Interviewer: The target is a LytR/AlgR family response regulator transcription factor from Bacillota, possibly just one domain of it.

Target sequence: MEKNLYTDLCKAIFESKNLLLNMMNTLYLKNGHIYYHIKKDNIIYIESYKNNIIIHTAYTQYTLRYTLKKIREILGVKFIQCHKSFIINIDYIKSIRNNFVVLNNEDQVPIGYKYKESLKEINII

Starting minibinder sequence: SVMTEEEVRKLVLSTFRKKASIFKNALNKYRQRYKDGRITREQLEEVKRIIRETFGSYRRTIVNQIELSDDTKAELVRIYEGVFQ

The two are predicted to dock like this:
Amino acid sequence: MEKNLYTDLCKAIFESKNLLLNMMNTLYLKNGHIYYHIKKDNIIYIESYKNNIIIHTAYTQYTLRYTLKKIREILGVKFIQCHKSFIINIDYIKSIRNNFVVLNNEDQVPIGYKYKESLKEINII
Amino acid sequence: SVMTEEEVRKLVLSTFRKKASIFKNALNKYRQRYKDGRITREQLEEVKRIIRETFGSYRRTIVNQIELSDDTKAELVRIYEGVFQ
Repeated sequence: MEKNLYTDLCKAIFESKNLLLNMMNTLYLKNGHIYYHIKKDNIIYIESYKNNIIIHTAYTQYTLRYTLKKIREILGVKFIQCHKSFIINIDYIKSIRNNFVVLNNEDQVPIGYKYKESLKEINII
Repeated sequence: SVMTEEEVRKLVLSTFRKKASIFKNALNKYRQRYKDGRITREQLEEVKRIIRETFGSYRRTIVNQIELSDDTKAELVRIYEGVFQ
């Protein structure tokens, strides 16, 4: 079997990509003089309330001065807005009803009328 | 949990330096192959181009997803450029 010109390059890309993926599975959210760091895989859903968001995980909640618009830019494809005030992690969907989603922690999150079409397009409803 | 700005800076820079070392080591292997006549100049330049695009994409991903100081961003550029020296 002939050695490919790109073998060492491909190995470097693979090793380098794994390091980046580990860092990018974490949100680093600046709030004043500190950063909250929150693993994306632990996030069940995110809720907005006034000028804050509440990030719900299995063990604790994080309240930060952010908007859903701002956090949506860095969350990634596993996160879907289902209501003007709610973004859910699709990995934590337990069941879907006509007007709400039941999550693995048993919390129920509403589905906004305007968001039903986008949920159908990705085969969630 | 919580991190300071300096802790985030150190984490980001140490991670990026590790990636830079990986790519620099790979590029140096290809440079030696060129010196030995085992690859052409065109092949070496193609490897460099791929490294620039791939590693450049990693730098852009970091600065788009983490709000970093201008000093930290400038250091990321210096680390990136150092791979090709």

Designer: All structures and effects here are computed predictions, with no laboratory measurement behind them.

Interviewer: The first trial changes the binder's Arg33 to Tyr and Tyr58 to Gln. What happens?

Designer: The modelled interface improves, and this design becomes the current lead. On the binder's first helix, Tyr33 hydrogen-bonds to target Asp8, replacing the arginine's salt bridge. On the second helix, Gln58 keeps the old contact with target Leu20 and hydrogen-bonds to target Ser16, which the tyrosine only rested against. An amide may suit that small hydroxyl better, but the paired substitutions can't be credited separately.

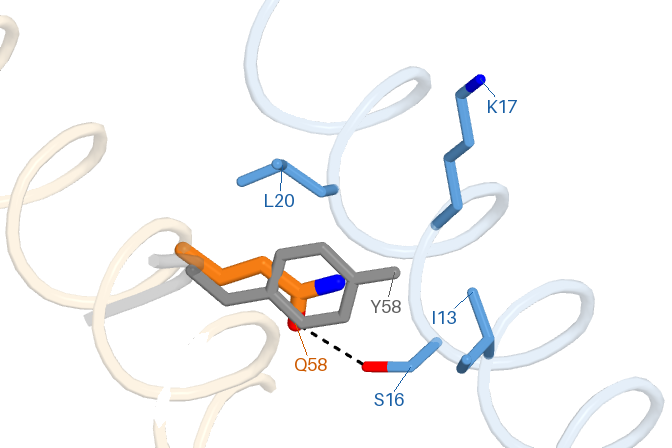
Tyr58 to Gln, with the old side chain in gray, the new one in orange, and target Ile13, Ser16, Lys17 and Leu20 in blue. These views use one predicted model apiece and draw its polar contacts as dashes; the text counts only contacts that most of the models share.

Interviewer: With both carried forward, what about Leu68 to Tyr in the binder's loop?

Designer: It is predicted to be severely damaging. The leucine only grazes target Tyr35, and the tyrosine only grazes target Met23. Nearby, binder Gln65 loses contact with target Met24. The larger ring may disturb the loop, though such faint contacts don't explain so large an effect.

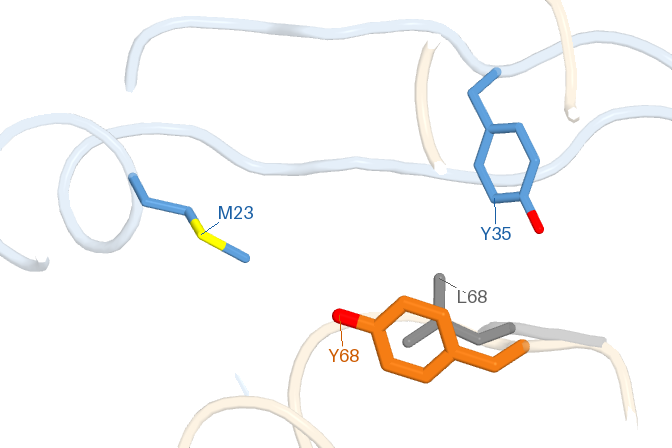
Leu68 to Tyr, shown with target Met23 and Tyr35.

Interviewer: And Val8 to Arg, in the binder's first helix?

Designer: The modelled interface deteriorates sharply. Valine sits against target Tyr35, whereas arginine finds no lasting partner. The binder's opening strand suffers too: Ser1 loses a hydrogen bond to target His37, and Met3 leaves target Tyr28. A long, charged side chain probably fits poorly in this compact hydrophobic spot.

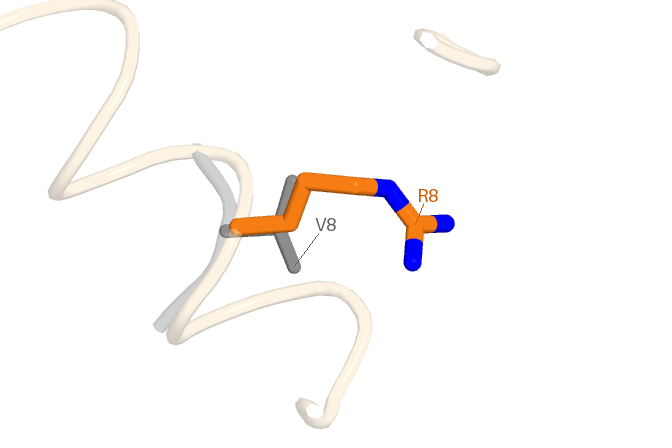
Val8 to Arg, with the old binder laid onto the new pose and no target residue near enough to draw.

Interviewer: What does Ile51 to Ala do in the binder's second helix?

Designer: It is predicted to be tolerated, with no real gain, so the current lead stays. Isoleucine nestles against target Leu9, which alanine hardly reaches. Binder Tyr30, Val47 and Ile50 also surround that leucine, which may make one contact dispensable.

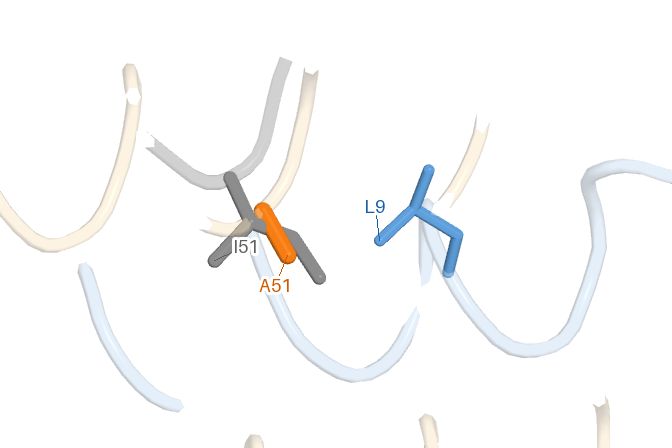
Ile51 to Ala, beside target Leu9.

Interviewer: How does Met3 to Arg fare in the binder's strand?

Designer: It is predicted to destabilize the complex. Arginine retains the backbone hydrogen bond to target Tyr35 and the contact with target His37, but loses methionine's contact with target Tyr28. Strand pairing alone seems insufficient here, with a flexible, nonpolar side chain better suited to that aromatic ring.

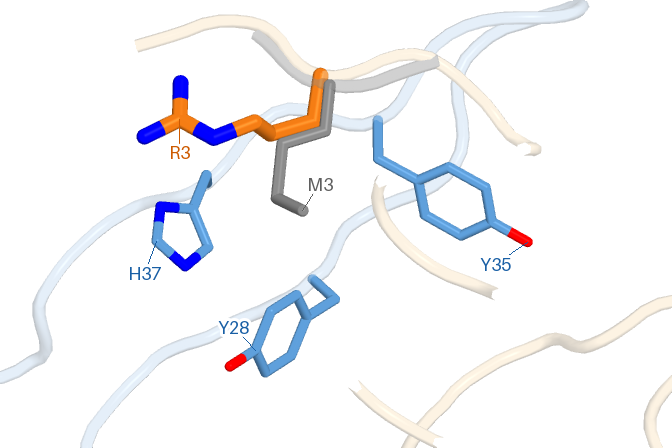
Met3 to Arg, with target Tyr28, Tyr35 and His37.

Interviewer: Suppose the binder takes Lys18 to Glu together with Gln58 to Lys?

Designer: The modelled interface deteriorates badly. Glu18, on the first helix, makes fuller contact with target Leu19 than the lysine does. Lys58 still reaches target Leu20 but lacks the hydrogen bond to target Ser16. Losing that bond, or placing a positive charge near target Lys17, could be costly, but the charge reversal at position 18 may also be responsible.

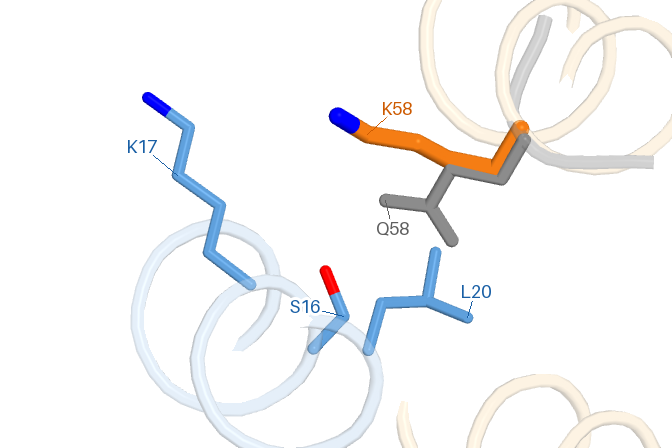
Gln58 to Lys, with target Ser16, Lys17 and Leu20.

Interviewer: What about Ser1 to Val, at the binder's tip?

Designer: The modelled interface is essentially unchanged. Valine keeps the backbone pairing with target His37 while giving up serine's other contacts there, and it leans on target Tyr62 instead of hydrogen-bonding to it. The backbone seems to matter more than the side chain at this position.

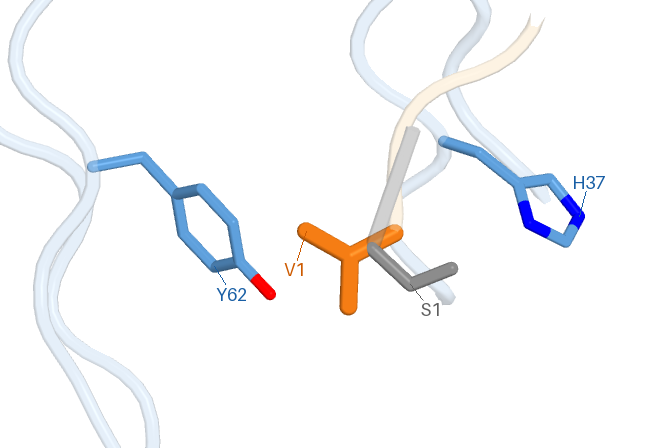
Ser1 to Val, next to target His37 and Tyr62.

Interviewer: Now take Val12 to His with Phe23 to Arg, both in the binder's first helix.

Designer: Together they are predicted to destabilize the complex greatly. Valine only brushes target Met23, while histidine presses against both it and target Tyr28. Phenylalanine covers target Ala12, Ile13 and Ser16, but arginine makes no stable contact. Binder Glu5 also loses its salt bridge to target Lys30. Crowding at position 12 and a charge beside a largely nonpolar patch are both plausible causes.

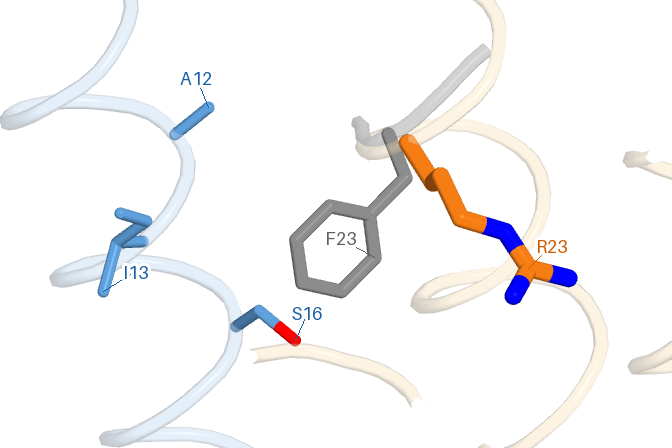
Phe23 to Arg, with target Ala12, Ile13 and Ser16.

Interviewer: And at the same positions, Val12 to Thr with Phe23 to Ala?

Designer: That pair is predicted to be tolerated, leaving the current lead in place. Threonine, about the size of valine, rests against target Met23. Alanine gives up the ring's contacts, while neighboring binder Ile22 picks up target Ser16. So losing the ring probably doesn't by itself explain the previous trial.

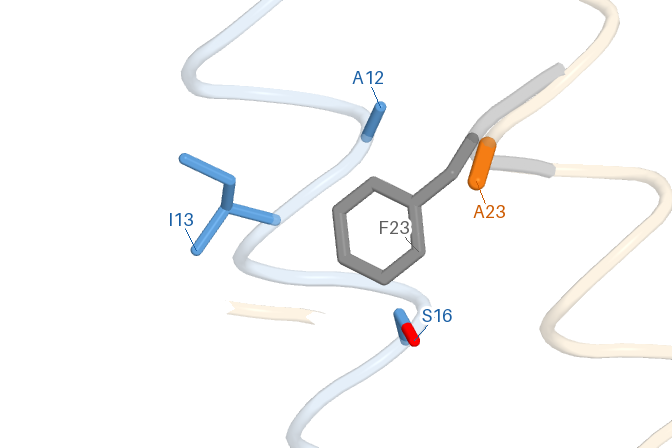
Phe23 to Ala, with target Ala12, Ile13 and Ser16.

Interviewer: What comes of Thr4 to Asp and Glu67 to Asp, in the binder's loops?

Designer: The modelled interface holds steady. Position 4 merely skims the target around His33 and Tyr35 with either residue. Asp67, like the glutamate, touches target Lys30 and hydrogen-bonds to target Tyr35 through a backbone contact. The shorter acid apparently does the same job.

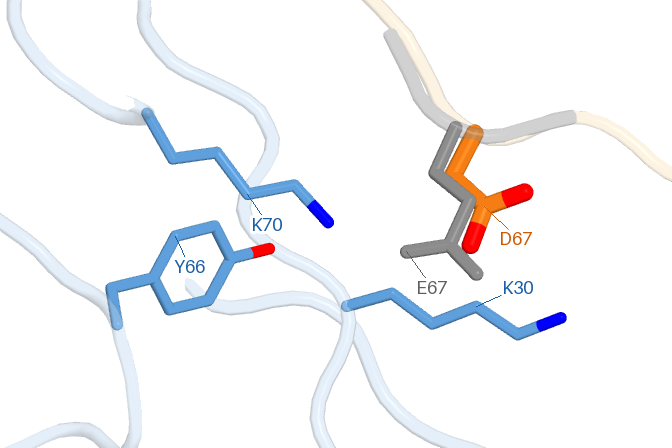
Glu67 to Asp, with target Lys30, Tyr66 and Lys70.

Interviewer: How about Met3 to Arg combined with Ile51 to Leu?

Designer: The combination is predicted to be damaging. Binder Leu51 preserves the contact with target Leu9, while binder Arg3 again keeps the strand pairing but misses target Tyr28. Since Met3 to Arg alone gives a similar outcome, it is the likely cause.

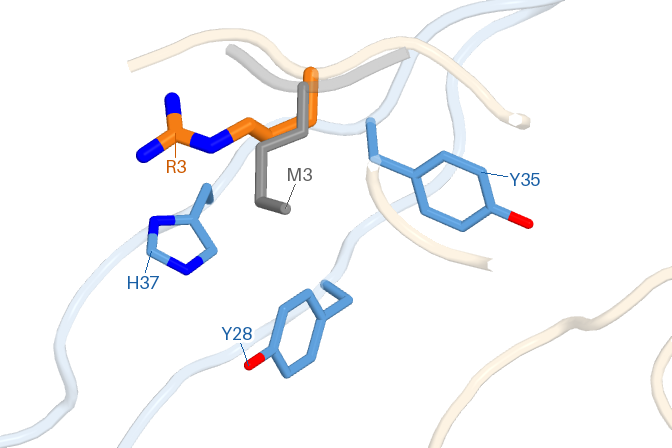
Met3 to Arg, shown with target Tyr28, Tyr35 and His37.

Interviewer: What does the binder's Phe23 to His do on its own?

Designer: It is predicted to make little difference. The more polar ring stays against target Ser16 but leaves target Ala12 and Ile13, and binder Lys29 loses a salt bridge to target Asp8. Full coverage of this nonpolar patch appears optional.

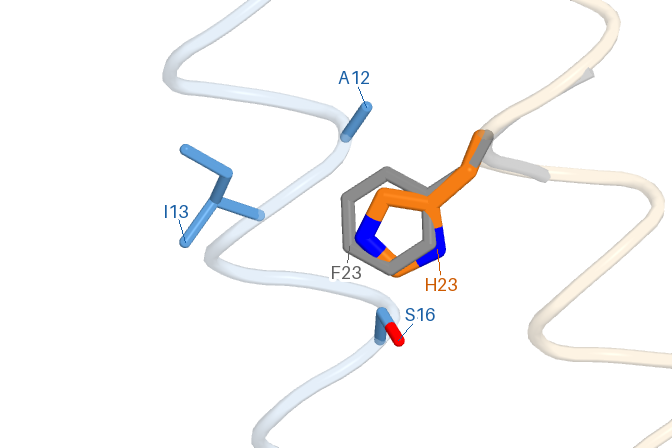
Phe23 to His, with target Ala12, Ile13 and Ser16.

Interviewer: And Val8 to Tyr along with Ile39 to Met?

Designer: The modelled interface deteriorates steeply. Binder Met39, in the loop between the helices, touches target Leu5 as isoleucine does. Binder Tyr8 keeps target Tyr35 and reaches target Tyr28, but binder Met3 loses that same Tyr28. Arginine at position 8 costs this contact too, suggesting that bulk there displaces the methionine, although a contribution from Met39 can't be excluded.

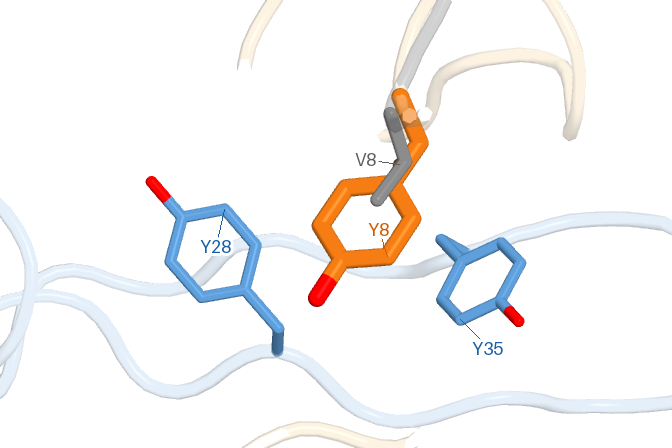
Val8 to Tyr, with target Tyr28 and Tyr35.

Interviewer: What about Val2 to Ala in the binder's strand?

Designer: The substitution is predicted to be tolerated, without benefit. Valine lies against target Ile34 and Tyr36, whereas alanine only skims target Ile34 and Tyr35. The backbone hydrogen bonds on either side persist and may be enough to hold the strand.

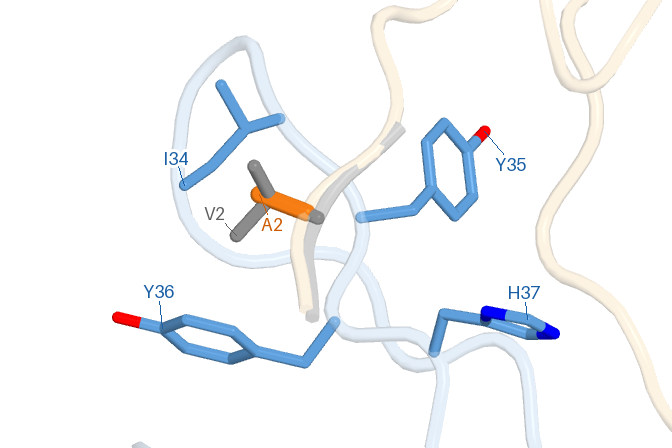
Val2 to Ala, with target Ile34, Tyr35, Tyr36 and His37.

Interviewer: And removing a binder side chain entirely, with Phe23 to Gly?

Designer: The modelled interface stays about the same. Glycine retains none of the ring's contacts with target Ala12, Ile13 and Ser16, but binder Phe55 and Gln58 settle against that serine and may compensate. A residue can look well seated and still contribute little to the prediction.

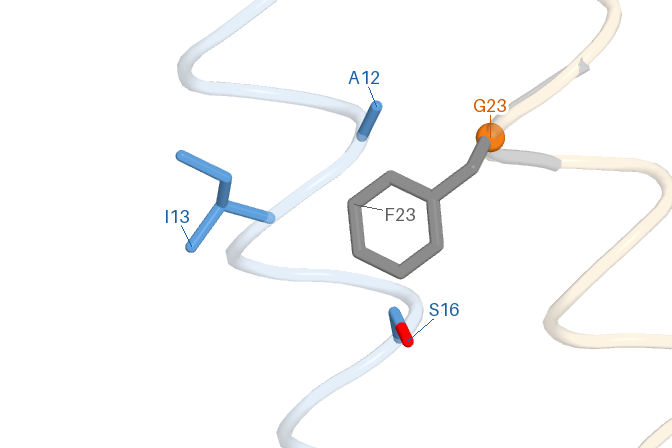
Phe23 to Gly, with target Ala12, Ile13 and Ser16.

Interviewer: What happens with Gln65 to Tyr, at the end of the binder's second helix?

Designer: It is predicted to stabilize the complex, and this design becomes the current lead. Glutamine touches target Met24 and Ile74. Tyrosine keeps both, extends to target Thr26, Leu27 and Lys40, and hydrogen-bonds to the backbone of target Met24 and Thr26. The ring probably fills a largely nonpolar recess while its hydroxyl satisfies the backbone groups there.

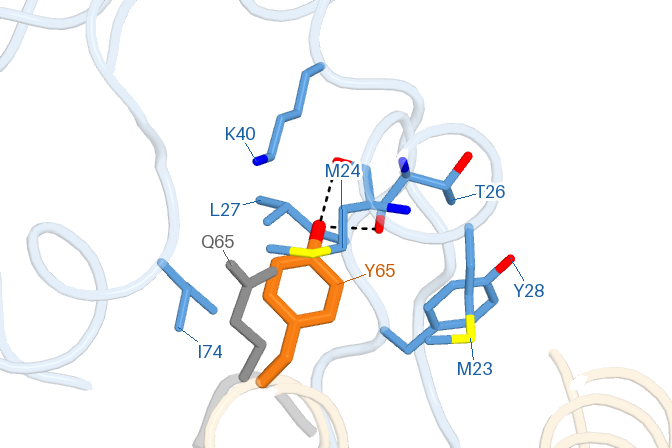
Gln65 to Tyr, with target Met23, Met24, Thr26, Leu27, Tyr28, Lys40 and Ile74.

Interviewer: With Tyr65 carried forward, what about Lys19 to Thr in the binder's first helix?

Designer: It is predicted to be tolerated but brings no advantage, so lysine stays. Threonine still touches target Ser16, though it loses lysine's hydrogen bonds to that residue and the contact with target Leu19. Binder Thr15 regains contact with target Met23. Those hydrogen bonds seem expendable, perhaps because binder Gln58 also engages the serine.

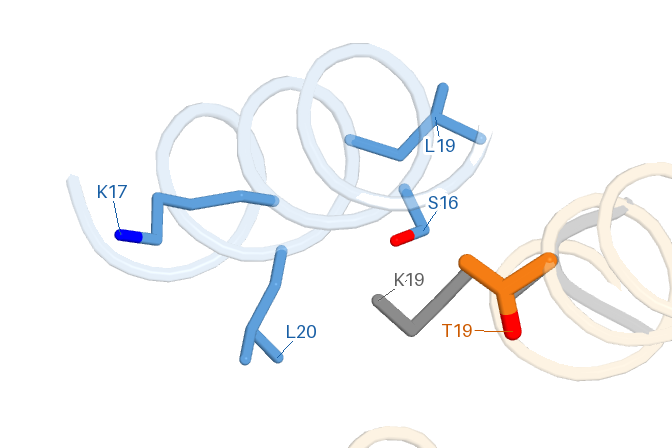
Lys19 to Thr, with target Ser16, Lys17, Leu19 and Leu20.

Interviewer: Which design comes out best overall?

Designer: The one carrying Arg33 to Tyr, Tyr58 to Gln and Gln65 to Tyr. Its modelled interface is greatly improved over the start and is predicted with confidence.

Final sequence: SVMTEEEVRKLVLSTFRKKASIFKNALNKYRQYYKDGRITREQLEEVKRIIRETFGSQRRTIVNYIELSDDTKAELVRIYEGVFQ

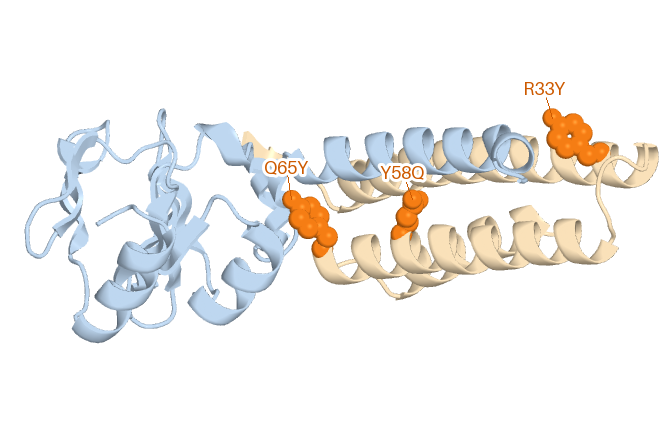
The whole final complex, with the target in pale blue, the binder in pale orange, and side chains that differ from the start as orange spheres.

Interviewer: So what does this target want from a binder?

Designer: The predictions favor a short strand paired with target Tyr35 and His37, backed by nonpolar side chains: methionine at binder position 3 against target Tyr28, and a compact valine at position 8 against target Tyr35. At position 65 they favor tyrosine, which combines broad contact with hydrogen bonds to the target's backbone. Along the target's helix, they favor Tyr33 and Gln58 as a pair, offering neutral hydrogen-bonding groups to target Asp8 and Ser16.

Binder positions 1, 2, 19, 23 and 51 accept changes, with the last four tolerating smaller residues, and position 67 accepts either acid. The predictions disfavor arginine at positions 3 and 8 and tyrosine at 68. They also argue against Tyr8 with Met39, Glu18 with Lys58, and His12 with Arg23, though the damage within each pair can't be assigned with certainty.